# Designing a nanobody against an HTH OST-type domain protein

The target is an HTH OST-type domain-containing protein from Gammaproteobacteria, of which this sequence may be a single domain. The binding site runs along its N-terminal helix and takes in the start of the chain and a lysine-bearing stretch further on.

Target: MSHKEIIHALFDEMASEMASFIKESQSGFNEGWVPATYIKDQLQLKKSAYPQGNKIDNETGWLFATLARYLQDKEKVDFKKIGGRSFYKCK

Starting nanobody: QVQLQESGGGSVQAGGSLRLSCVASGSSIRNMRMDWYRQAPGKQRELVAGITRFGNENYGDFVKGRFTISRDNAKNTVYLQMDSLKPEDTAVYYCAALVISAERGVSVYWGHGTQVTVSS

The two are predicted to dock like this:
């Protein structure tokens, strides 16, 4: 495999891991809507090694945001906002 | 390690179907990403389909809904259902397994390939 092929494969695996965690977590939340803060806390994704122009230690969630957007664009999760809080649910 | 053996290739008329199988031995595929690649003469190898350890599927753009990857972890087998075959699908199809570990990173294992030939 080329580096390109491996990078894309690893990204798919990271996204799939997060989707599986969301699915497993749904029974603990009203109507299966898992808060973004819960996901970030449990998977330790509050701090990201991939900031975009921000402080690394305090500009958290870039890896989470990237994976969550990928899952949403692939129609693997639904997204909603309630009172300024973000929630996810596997389709 | 893991050893991969493809089967189900052959010759078919355009518009036909084939089902490829990839049987693994030596290790369980339960924790592996499994891919199908193809290579036609004079072309670069390209991803056909991939399936994560949890069953999430991805396809090459050229597939356009014609192929379906699936896995049966109990049978240690990955499948590629190919429908609406075109002459441009003529290639050797390879099964690949990716194993991820903290110590070694990514290890890749390849099958020997199976020929698919689609006639006009």
């Amino acid at each position: 495999m080329s580096h390109k092929e491996i990078i894309h494969a690893l990204f798919d695996e990271m996204a799939s891991e997060m989707a599986s965690f969301i699915k497993e977590s749904q029974s603990g939340f009203n109507e299966g809507w898992v808060p973004a803060t819960y996901i970030k806390d449990q998977l330790q994704l509050k701090k990201s090694a991939y900031p975009q122009g921000n402080k690394i230690d305090n500009e958290t969630g870039w890896l989470f945001a990237t994976l969550a957007r990928y899952l949403q664009d692939k129609e693997k999760v639904d997204f909603k906002k309630i009172g300024g809080r973000s929630f996810y649910k596997c389709k | 390690q893991v050893q991969l053996q493809e089967s189900g290739g052959g010759s078919v008329q355009a518009g036909g179907s084939l089902r490829l199988s990839c049987v693994a031995s030596g290790s369980s595929i339960r924790n592996m990403r499994m891919d199908w690649y193809r290579q036609a003469p004079g072309k670069q190898r390209e991803l056909v389909a991939g399936i994560t350890r949890f069953g999430n599927e991805n396809y090459g753009d050229f597939v356009k809904g014609r192929f379906t990857i699936s896995r049966d972890n109990a049978k240690n087998t990955v499948y590629l259902q190919m429908d609406s075959l075109k002459p441009e699908d003529t290639a050797v199809y390879y099964c690949a397994a990716l194993v991820i570990s903290a110590e070694r990173g990514v290890s890749v294992y390849w099958g020997h390939g199976t020929q698919v030939t689609v006639s006009s």

Residues are numbered sequentially along each chain, not by an antibody scheme. All structures and effects on binding come from computational prediction, not measurement. Each variant is built from, and compared with, the best design so far, called the template.

## CDR2 and the target's N-terminus

The first variant combines N56T and N58D in CDR2. The binder's Asn56 packs against and hydrogen-bonds to target Ser16, while its Asn58 hydrogen-bonds to target Asp12. Introduced together, the changes give a predicted affinity that is severely compromised, and the template stays. The variant cannot be placed reliably on the target. An aspartate at 58 may be repelled by target Asp12, but the threonine could also contribute.

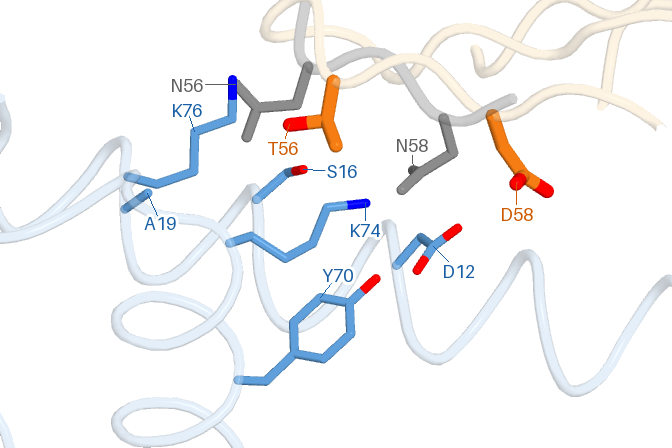
N56T and N58D near target Asp12 and Ser16, with old side chains in gray, new ones in orange and target residues in blue. Throughout, dashed lines are the polar contacts of just the one model drawn; the text goes by what most predictions agree on, which may be fewer bonds.

L98F alters a CDR3 leucine that rests against target Met1. As far as predicted binding goes, the change is detrimental and is dropped. No dependable binding geometry emerges. Both side chains are hydrophobic, so the likelier difficulty is the size and shape of the ring.

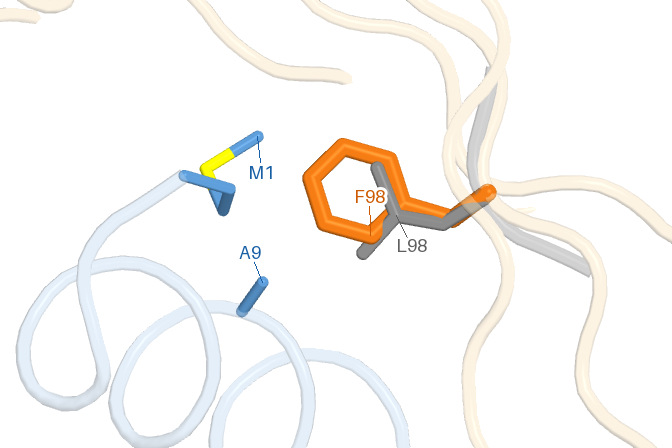
L98F with target Met1 and Ala9.

The next variant pairs E57P with N58T. The binder's Glu57 has no consistent partner, and its Asn58 bonds to target Asp12. Set against the template, the variant is predicted to be superior, and both changes are carried forward. Thr58 keeps the hydrogen bond and Pro57 grazes target Lys76, although the salt bridge from binder Arg45 to target Glu5 disappears. Proline may stiffen CDR2 while threonine supplies a compact, neutral partner for the carboxylate, but their contributions cannot be separated.

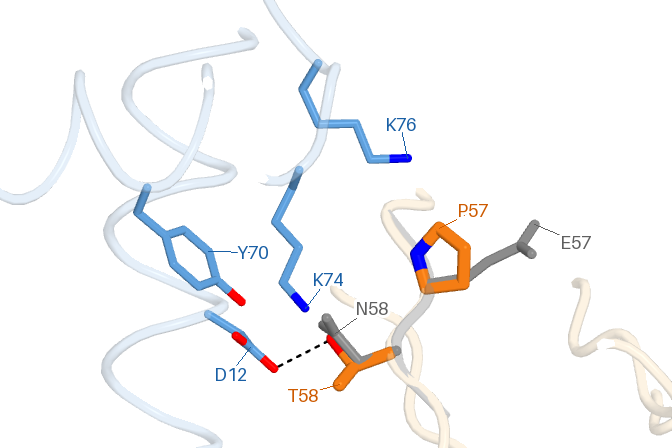
E57P and N58T with target Asp12, Tyr70, Lys74 and Lys76.

F54H replaces a CDR2 ring that lies against target Glu17 and Ser20. The variant is predicted to bind better and becomes the template. His54 retains that packing, extends it to target Ser16 and hydrogen-bonds to Glu17; the binder's Arg45 also regains its salt bridge. Histidine probably suits this polar patch because it offers both a flat ring and a hydrogen-bond donor, which phenylalanine lacks.

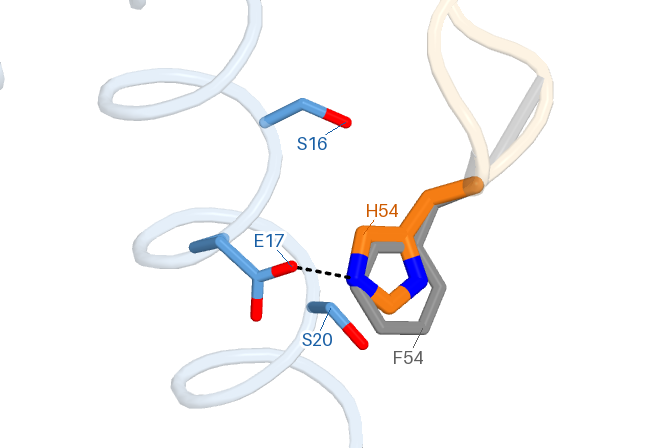
F54H with target Ser16, Glu17 and Ser20.

## CDR1 and the middle of the helix

R33K alters the CDR1 arginine that packs on target Ala9 and Glu13 and forms salt bridges with Asp12 and Glu13. Predicted engagement of the target wanes sharply, so arginine stays. Lys33 keeps the packing but not the salt bridges. Binder His54 gains a hydrogen bond to target Ser20, but Thr58 loses its bond to target Asp12, and Leu98 leaves target Met1. Positive charge alone seems insufficient: arginine's broad guanidinium group can span neighboring carboxylates in a way that lysine's amine may not.

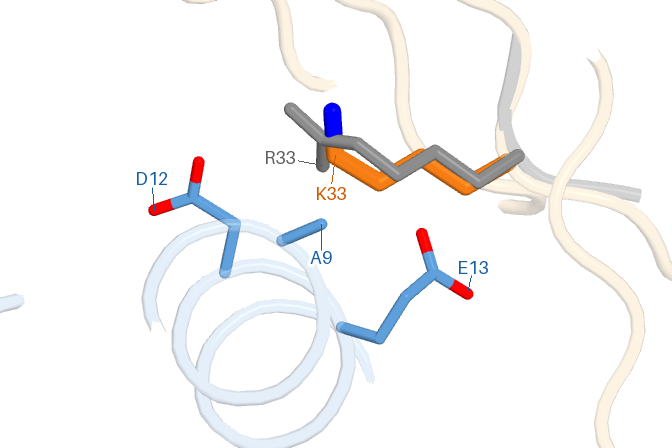
R33K with target Ala9, Asp12 and Glu13.

R33Y puts an aromatic ring in place of the same salt-bridging arginine. The resulting affinity is predicted to be badly compromised, and the change is discarded. The modelled complex is too uncertain to assign contacts. Tyrosine can donate a hydrogen bond, but presumably cannot replace a charged group between acidic residues.

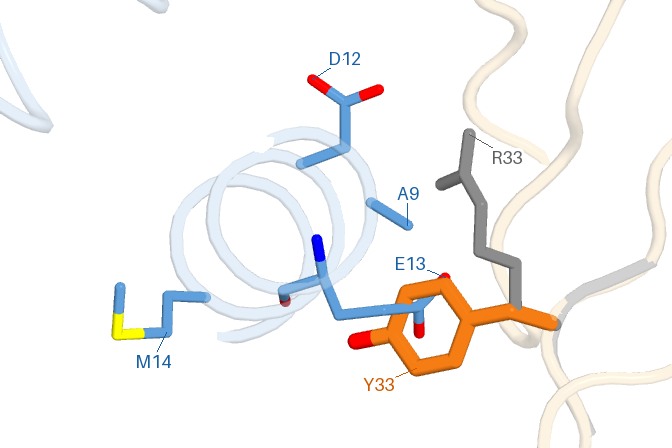
R33Y, laid onto the template's pose, with target Ala9, Asp12, Glu13 and Met14.

R33K now appears alongside R53I. Binder Arg33 pairs with target Asp12 and Glu13, while Arg53 forms a salt bridge with target Glu17 and a backbone hydrogen bond to Glu13. For predicted binding, the combination is highly detrimental, and neither change is kept. Ile53 preserves the backbone bond and packs on Glu13, but neither new residue forms a salt bridge. Since R33K alone already causes a large loss, the isoleucine's share is unknown.

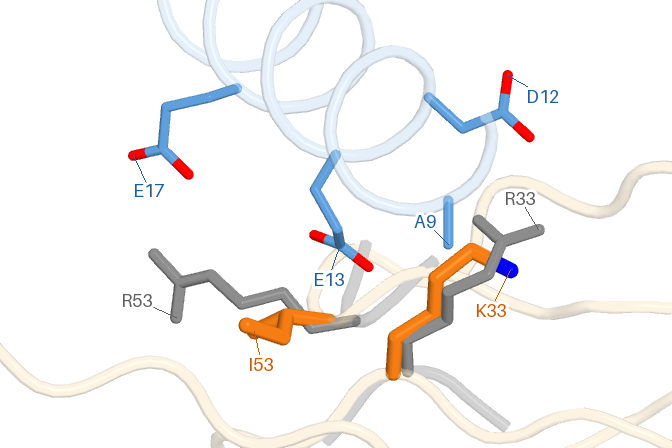
R33K and R53I with target Ala9, Asp12, Glu13 and Glu17.

R33Q and H54P together replace the binder's partner for target Asp12 and Glu13 and its ring over target Ser16, Glu17 and Ser20. Compared with the template, predicted binding is far inferior, and the variant is set aside. It has no well-defined placement. Glutamine is polar but uncharged, and proline cannot donate histidine's hydrogen bond, so either could contribute.

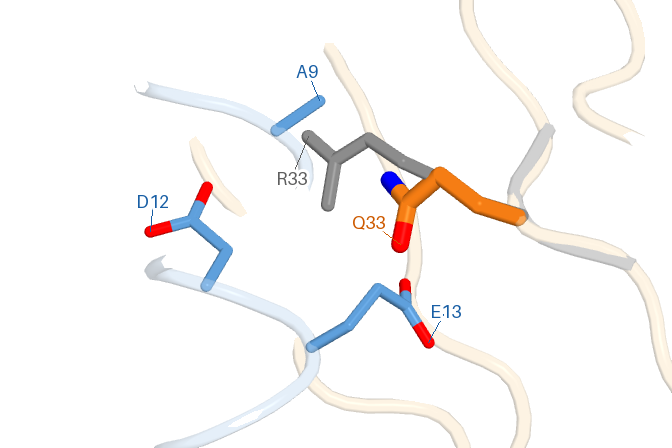
R33Q, laid onto the template's pose, with target Ala9, Asp12 and Glu13.

R33L and H54W substitute more hydrophobic side chains for the same salt-bridging arginine and hydrogen-bonding histidine. This variant is predicted to bind much worse and is not retained. Its position on the target is again uncertain. Leucine offers the acidic residues no polar partner, which could account for the loss, so little can be concluded about tryptophan.

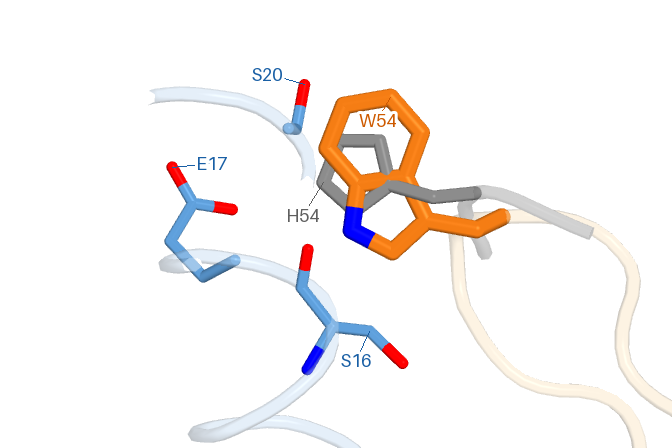
H54W with target Ser16, Glu17 and Ser20.

## Contacts along the length of the site

I51G and A96D change binder residues that only brush the target, Ile51 at Glu13 and Ala96 at Met1. Modelled engagement wanes, and the template stands. Gly51 remains in marginal contact, while Asp96 packs on Met1 but brings its negative charge near target Glu5. Repulsion is one plausible cause. Another is that glycine removes a side chain that may support the nanobody's fold.

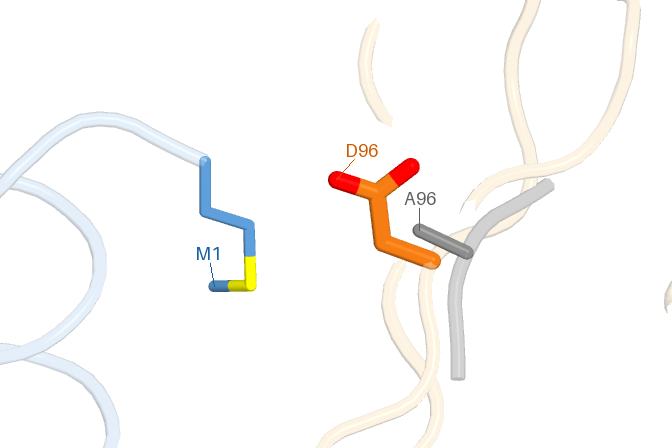
A96D with target Met1.

R33H places histidine where the binder's arginine meets target Ala9, Asp12 and Glu13. The change gives a computed affinity that is greatly compromised, and it is dropped. No trustworthy arrangement of the complex is found. Histidine is shorter and mostly neutral at physiological pH, consistent with a position that needs arginine's reach and shape as well as its charge.

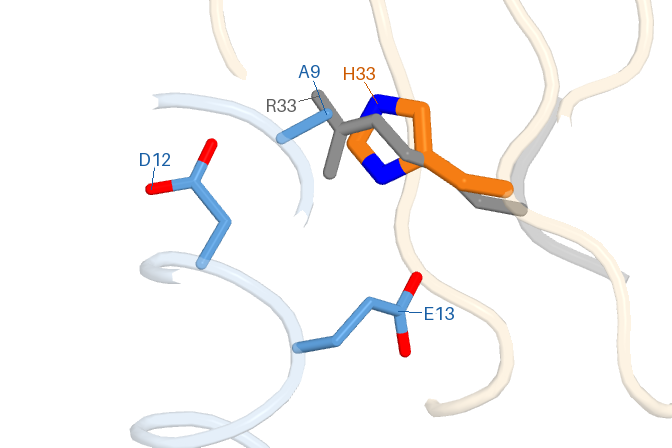
R33H with target Ala9, Asp12 and Glu13.

P57V is combined with L98F. In the template, Pro57 lightly touches target Lys74 and Lys76, and Leu98 lies on target Met1. The pair is predicted to be detrimental to binding and is not adopted. Val57 makes no lasting contact, Phe98 reaches both Met1 and Ala9 of the target, and binder Arg53 loses its backbone bond to target Glu13. The larger ring may shift the binder despite touching more surface. L98F also loses on its own, so valine's effect is unresolved.

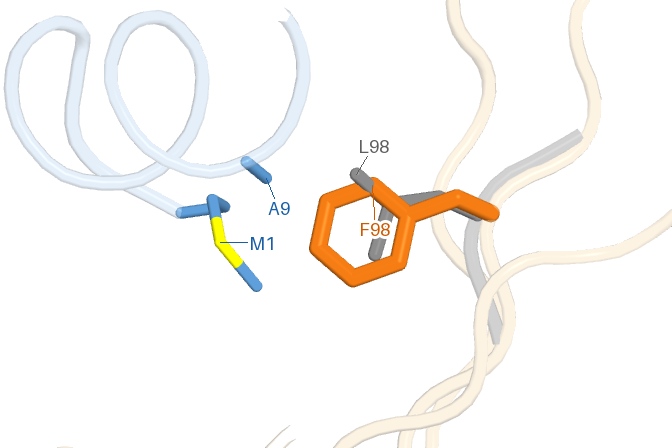
L98F with target Met1 and Ala9.

R53D reverses the charge of the CDR2 residue that pairs with target Glu17 and bonds through its backbone to Glu13. Against the template, its predicted binding is inferior, so Arg53 remains. Both interactions vanish, and Asp53 sits close to these same glutamates. Attraction has probably given way to repulsion.

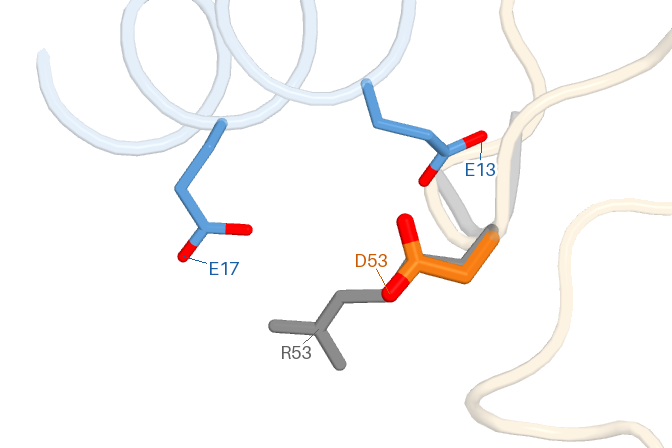
R53D with target Glu13 and Glu17.

The next variant carries T52D and V108A. Binder Thr52 packs on target Asp12, Glu13 and Ser16 and hydrogen-bonds to the serine, while Val108 touches target Met1. The variant is expected to bind far worse and is discarded. Asp52 keeps only the packing on Ser16, and Ala108 still meets Met1. Binder Arg53 loses its backbone bond, and His54 no longer packs on target Ser16 or Glu17. New links from binder Pro57 to target Lys76 and from Asp61 to target Lys74 do not compensate. Aspartate may push CDR2 away from the acidic helix, though the smaller alanine could share responsibility.

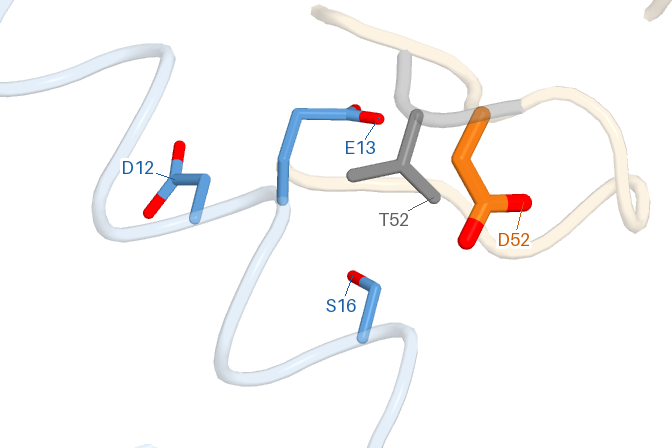
T52D with target Asp12, Glu13 and Ser16.

## The rim of the interface and CDR3

N31D and N56D each turn an amide into a carboxylate. Binder Asn31 has no regular contact, whereas Asn56 packs on and hydrogen-bonds to target Ser16. Predicted engagement intensifies, and both changes enter the template. Asp56 keeps the serine interactions and adds a salt bridge to target Lys76, while the backbone of binder Pro57 bonds to target Lys74. Asp31 stays clear of the target. Position 56 is therefore the likelier source of the gain, gaining a complementary charge with little change of shape, although it is not tested alone.

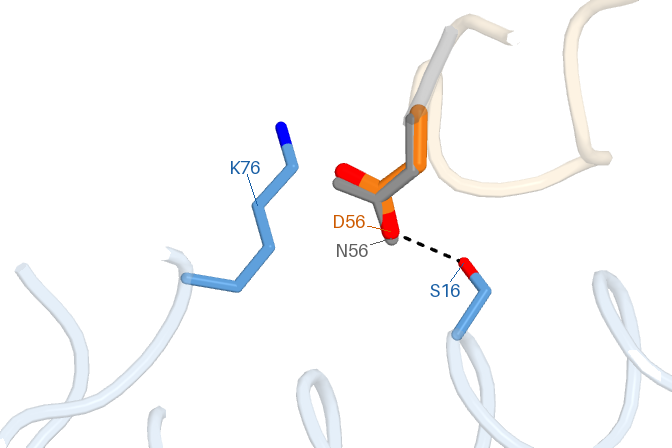
N56D with target Ser16 and Lys76.

R30I and E103R alter CDR1 and CDR3 residues that have no stable contact with the target. With both introduced, predicted affinity is conserved, and the template is unchanged. Neither new side chain finds a partner. Elsewhere, binder Arg33 gains packing on target Asp12 and Ile100 on target Glu13, while Arg53 loses its backbone bond. These small shifts have no evident net effect.

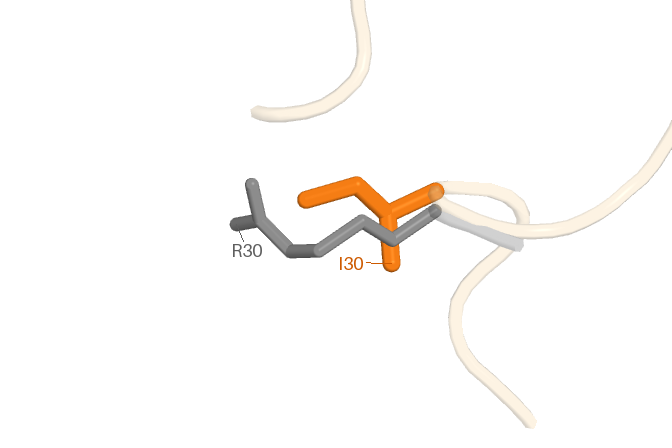
R30I, with no target residue near enough to draw.

R30I is next paired with A102E, at another CDR3 position that makes no persistent contact. As far as modelled binding goes, the pair is neutral and is not carried forward. Ile30 and Glu102 remain off the target, so the added acid probably lies too far from the helix to be repelled.

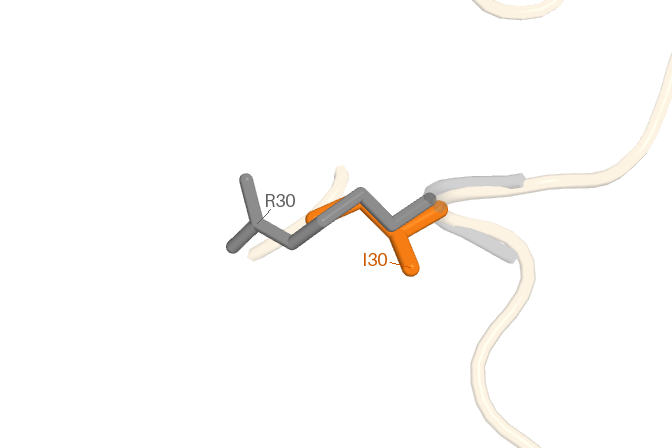
The R30I change of the R30I and A102E variant, with no target residue close by.

Another variant joins R30I to S101D; neither original residue holds a contact with the target. Its predicted binding is indistinguishable from that of the template, which stays. The replacements also lack partners, suggesting that charge matters little at these positions.

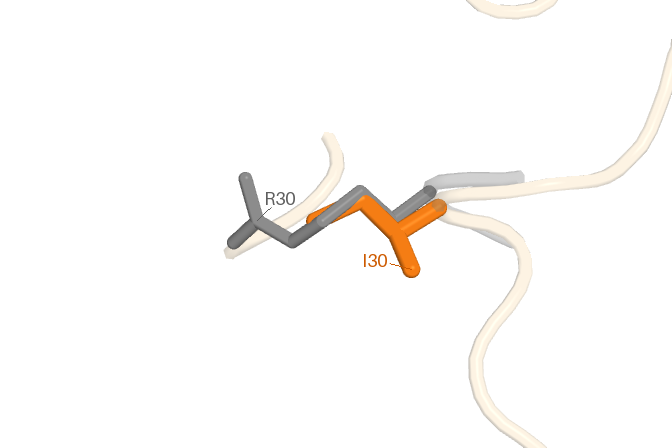
The R30I change of the R30I and S101D variant, with no target residue in range.

V106I enlarges a CDR3 valine that packs on target Ile6 and Leu10. The variant is predicted to bind about as well, and valine is retained. Ile106 touches Leu10 but no longer Ile6. This hydrophobic patch appears to accept either branched side chain without rewarding the extra carbon.

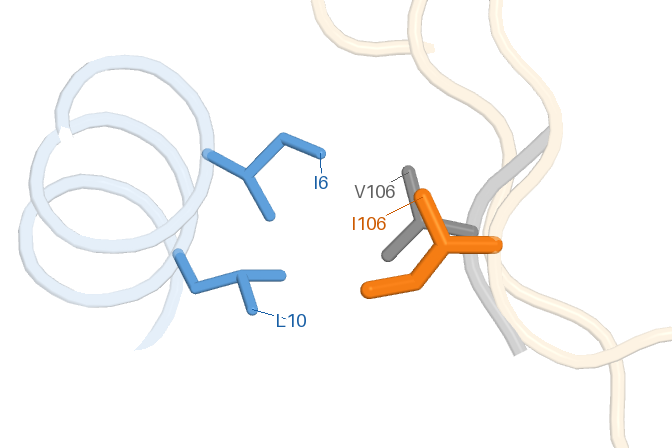
V106I with target Ile6 and Leu10.

## What the target asks of a binder

The best design carries N31D, F54H, N56D, E57P and N58T. It is predicted to bind far better than the starting nanobody, although its modelled interface is only moderately certain.

Final nanobody: QVQLQESGGGSVQAGGSLRLSCVASGSSIRDMRMDWYRQAPGKQRELVAGITRHGDPTYGDFVKGRFTISRDNAKNTVYLQMDSLKPEDTAVYYCAALVISAERGVSVYWGHGTQVTVSS

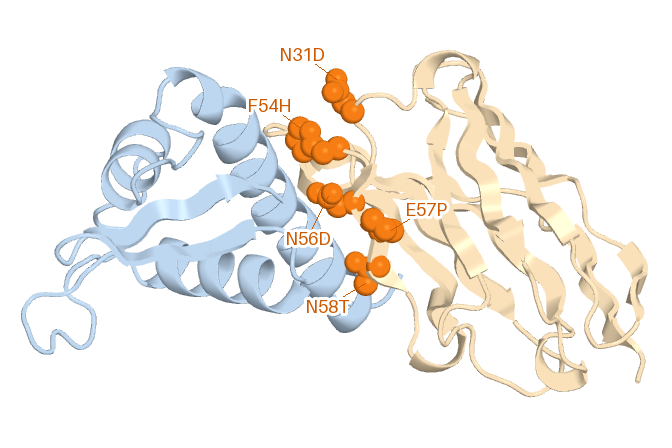
The final complex, with the target in pale blue, the binder in pale orange and side chains that differ from the start as orange spheres.

The predictions favor a binder that matches each part of the site in turn. The acidic face of the target helix calls above all for arginine at binder position 33, between target Asp12 and Glu13; every variant lacking it fares far worse, even with lysine. Binder Arg53 complements target Glu17, and His54 suits the same region better than phenylalanine. Small, neutral hydroxyl side chains, Thr52 and Thr58, serve target Ser16 and Asp12. Where CDR2 approaches target Lys74 and Lys76, the favored design has Asp56 and Pro57, though each arrives with another change.

At the target's N-terminal end, the models favor retaining hydrophobic cover: binder Tyr37, Leu98, Val108 and Trp110 around Met1, with Ile100 and Val106 on the patch formed by Ile6 and Leu10. Binder Arg45 pairs with target Glu5 nearby.

The predictions argue against phenylalanine at binder position 98 and aspartate at 53, and less directly against aspartate at 52, 58 and 96, all of which lie near target carboxylates. The changes tried at binder positions 30 and 101 to 103, away from the target, bring no predicted gain.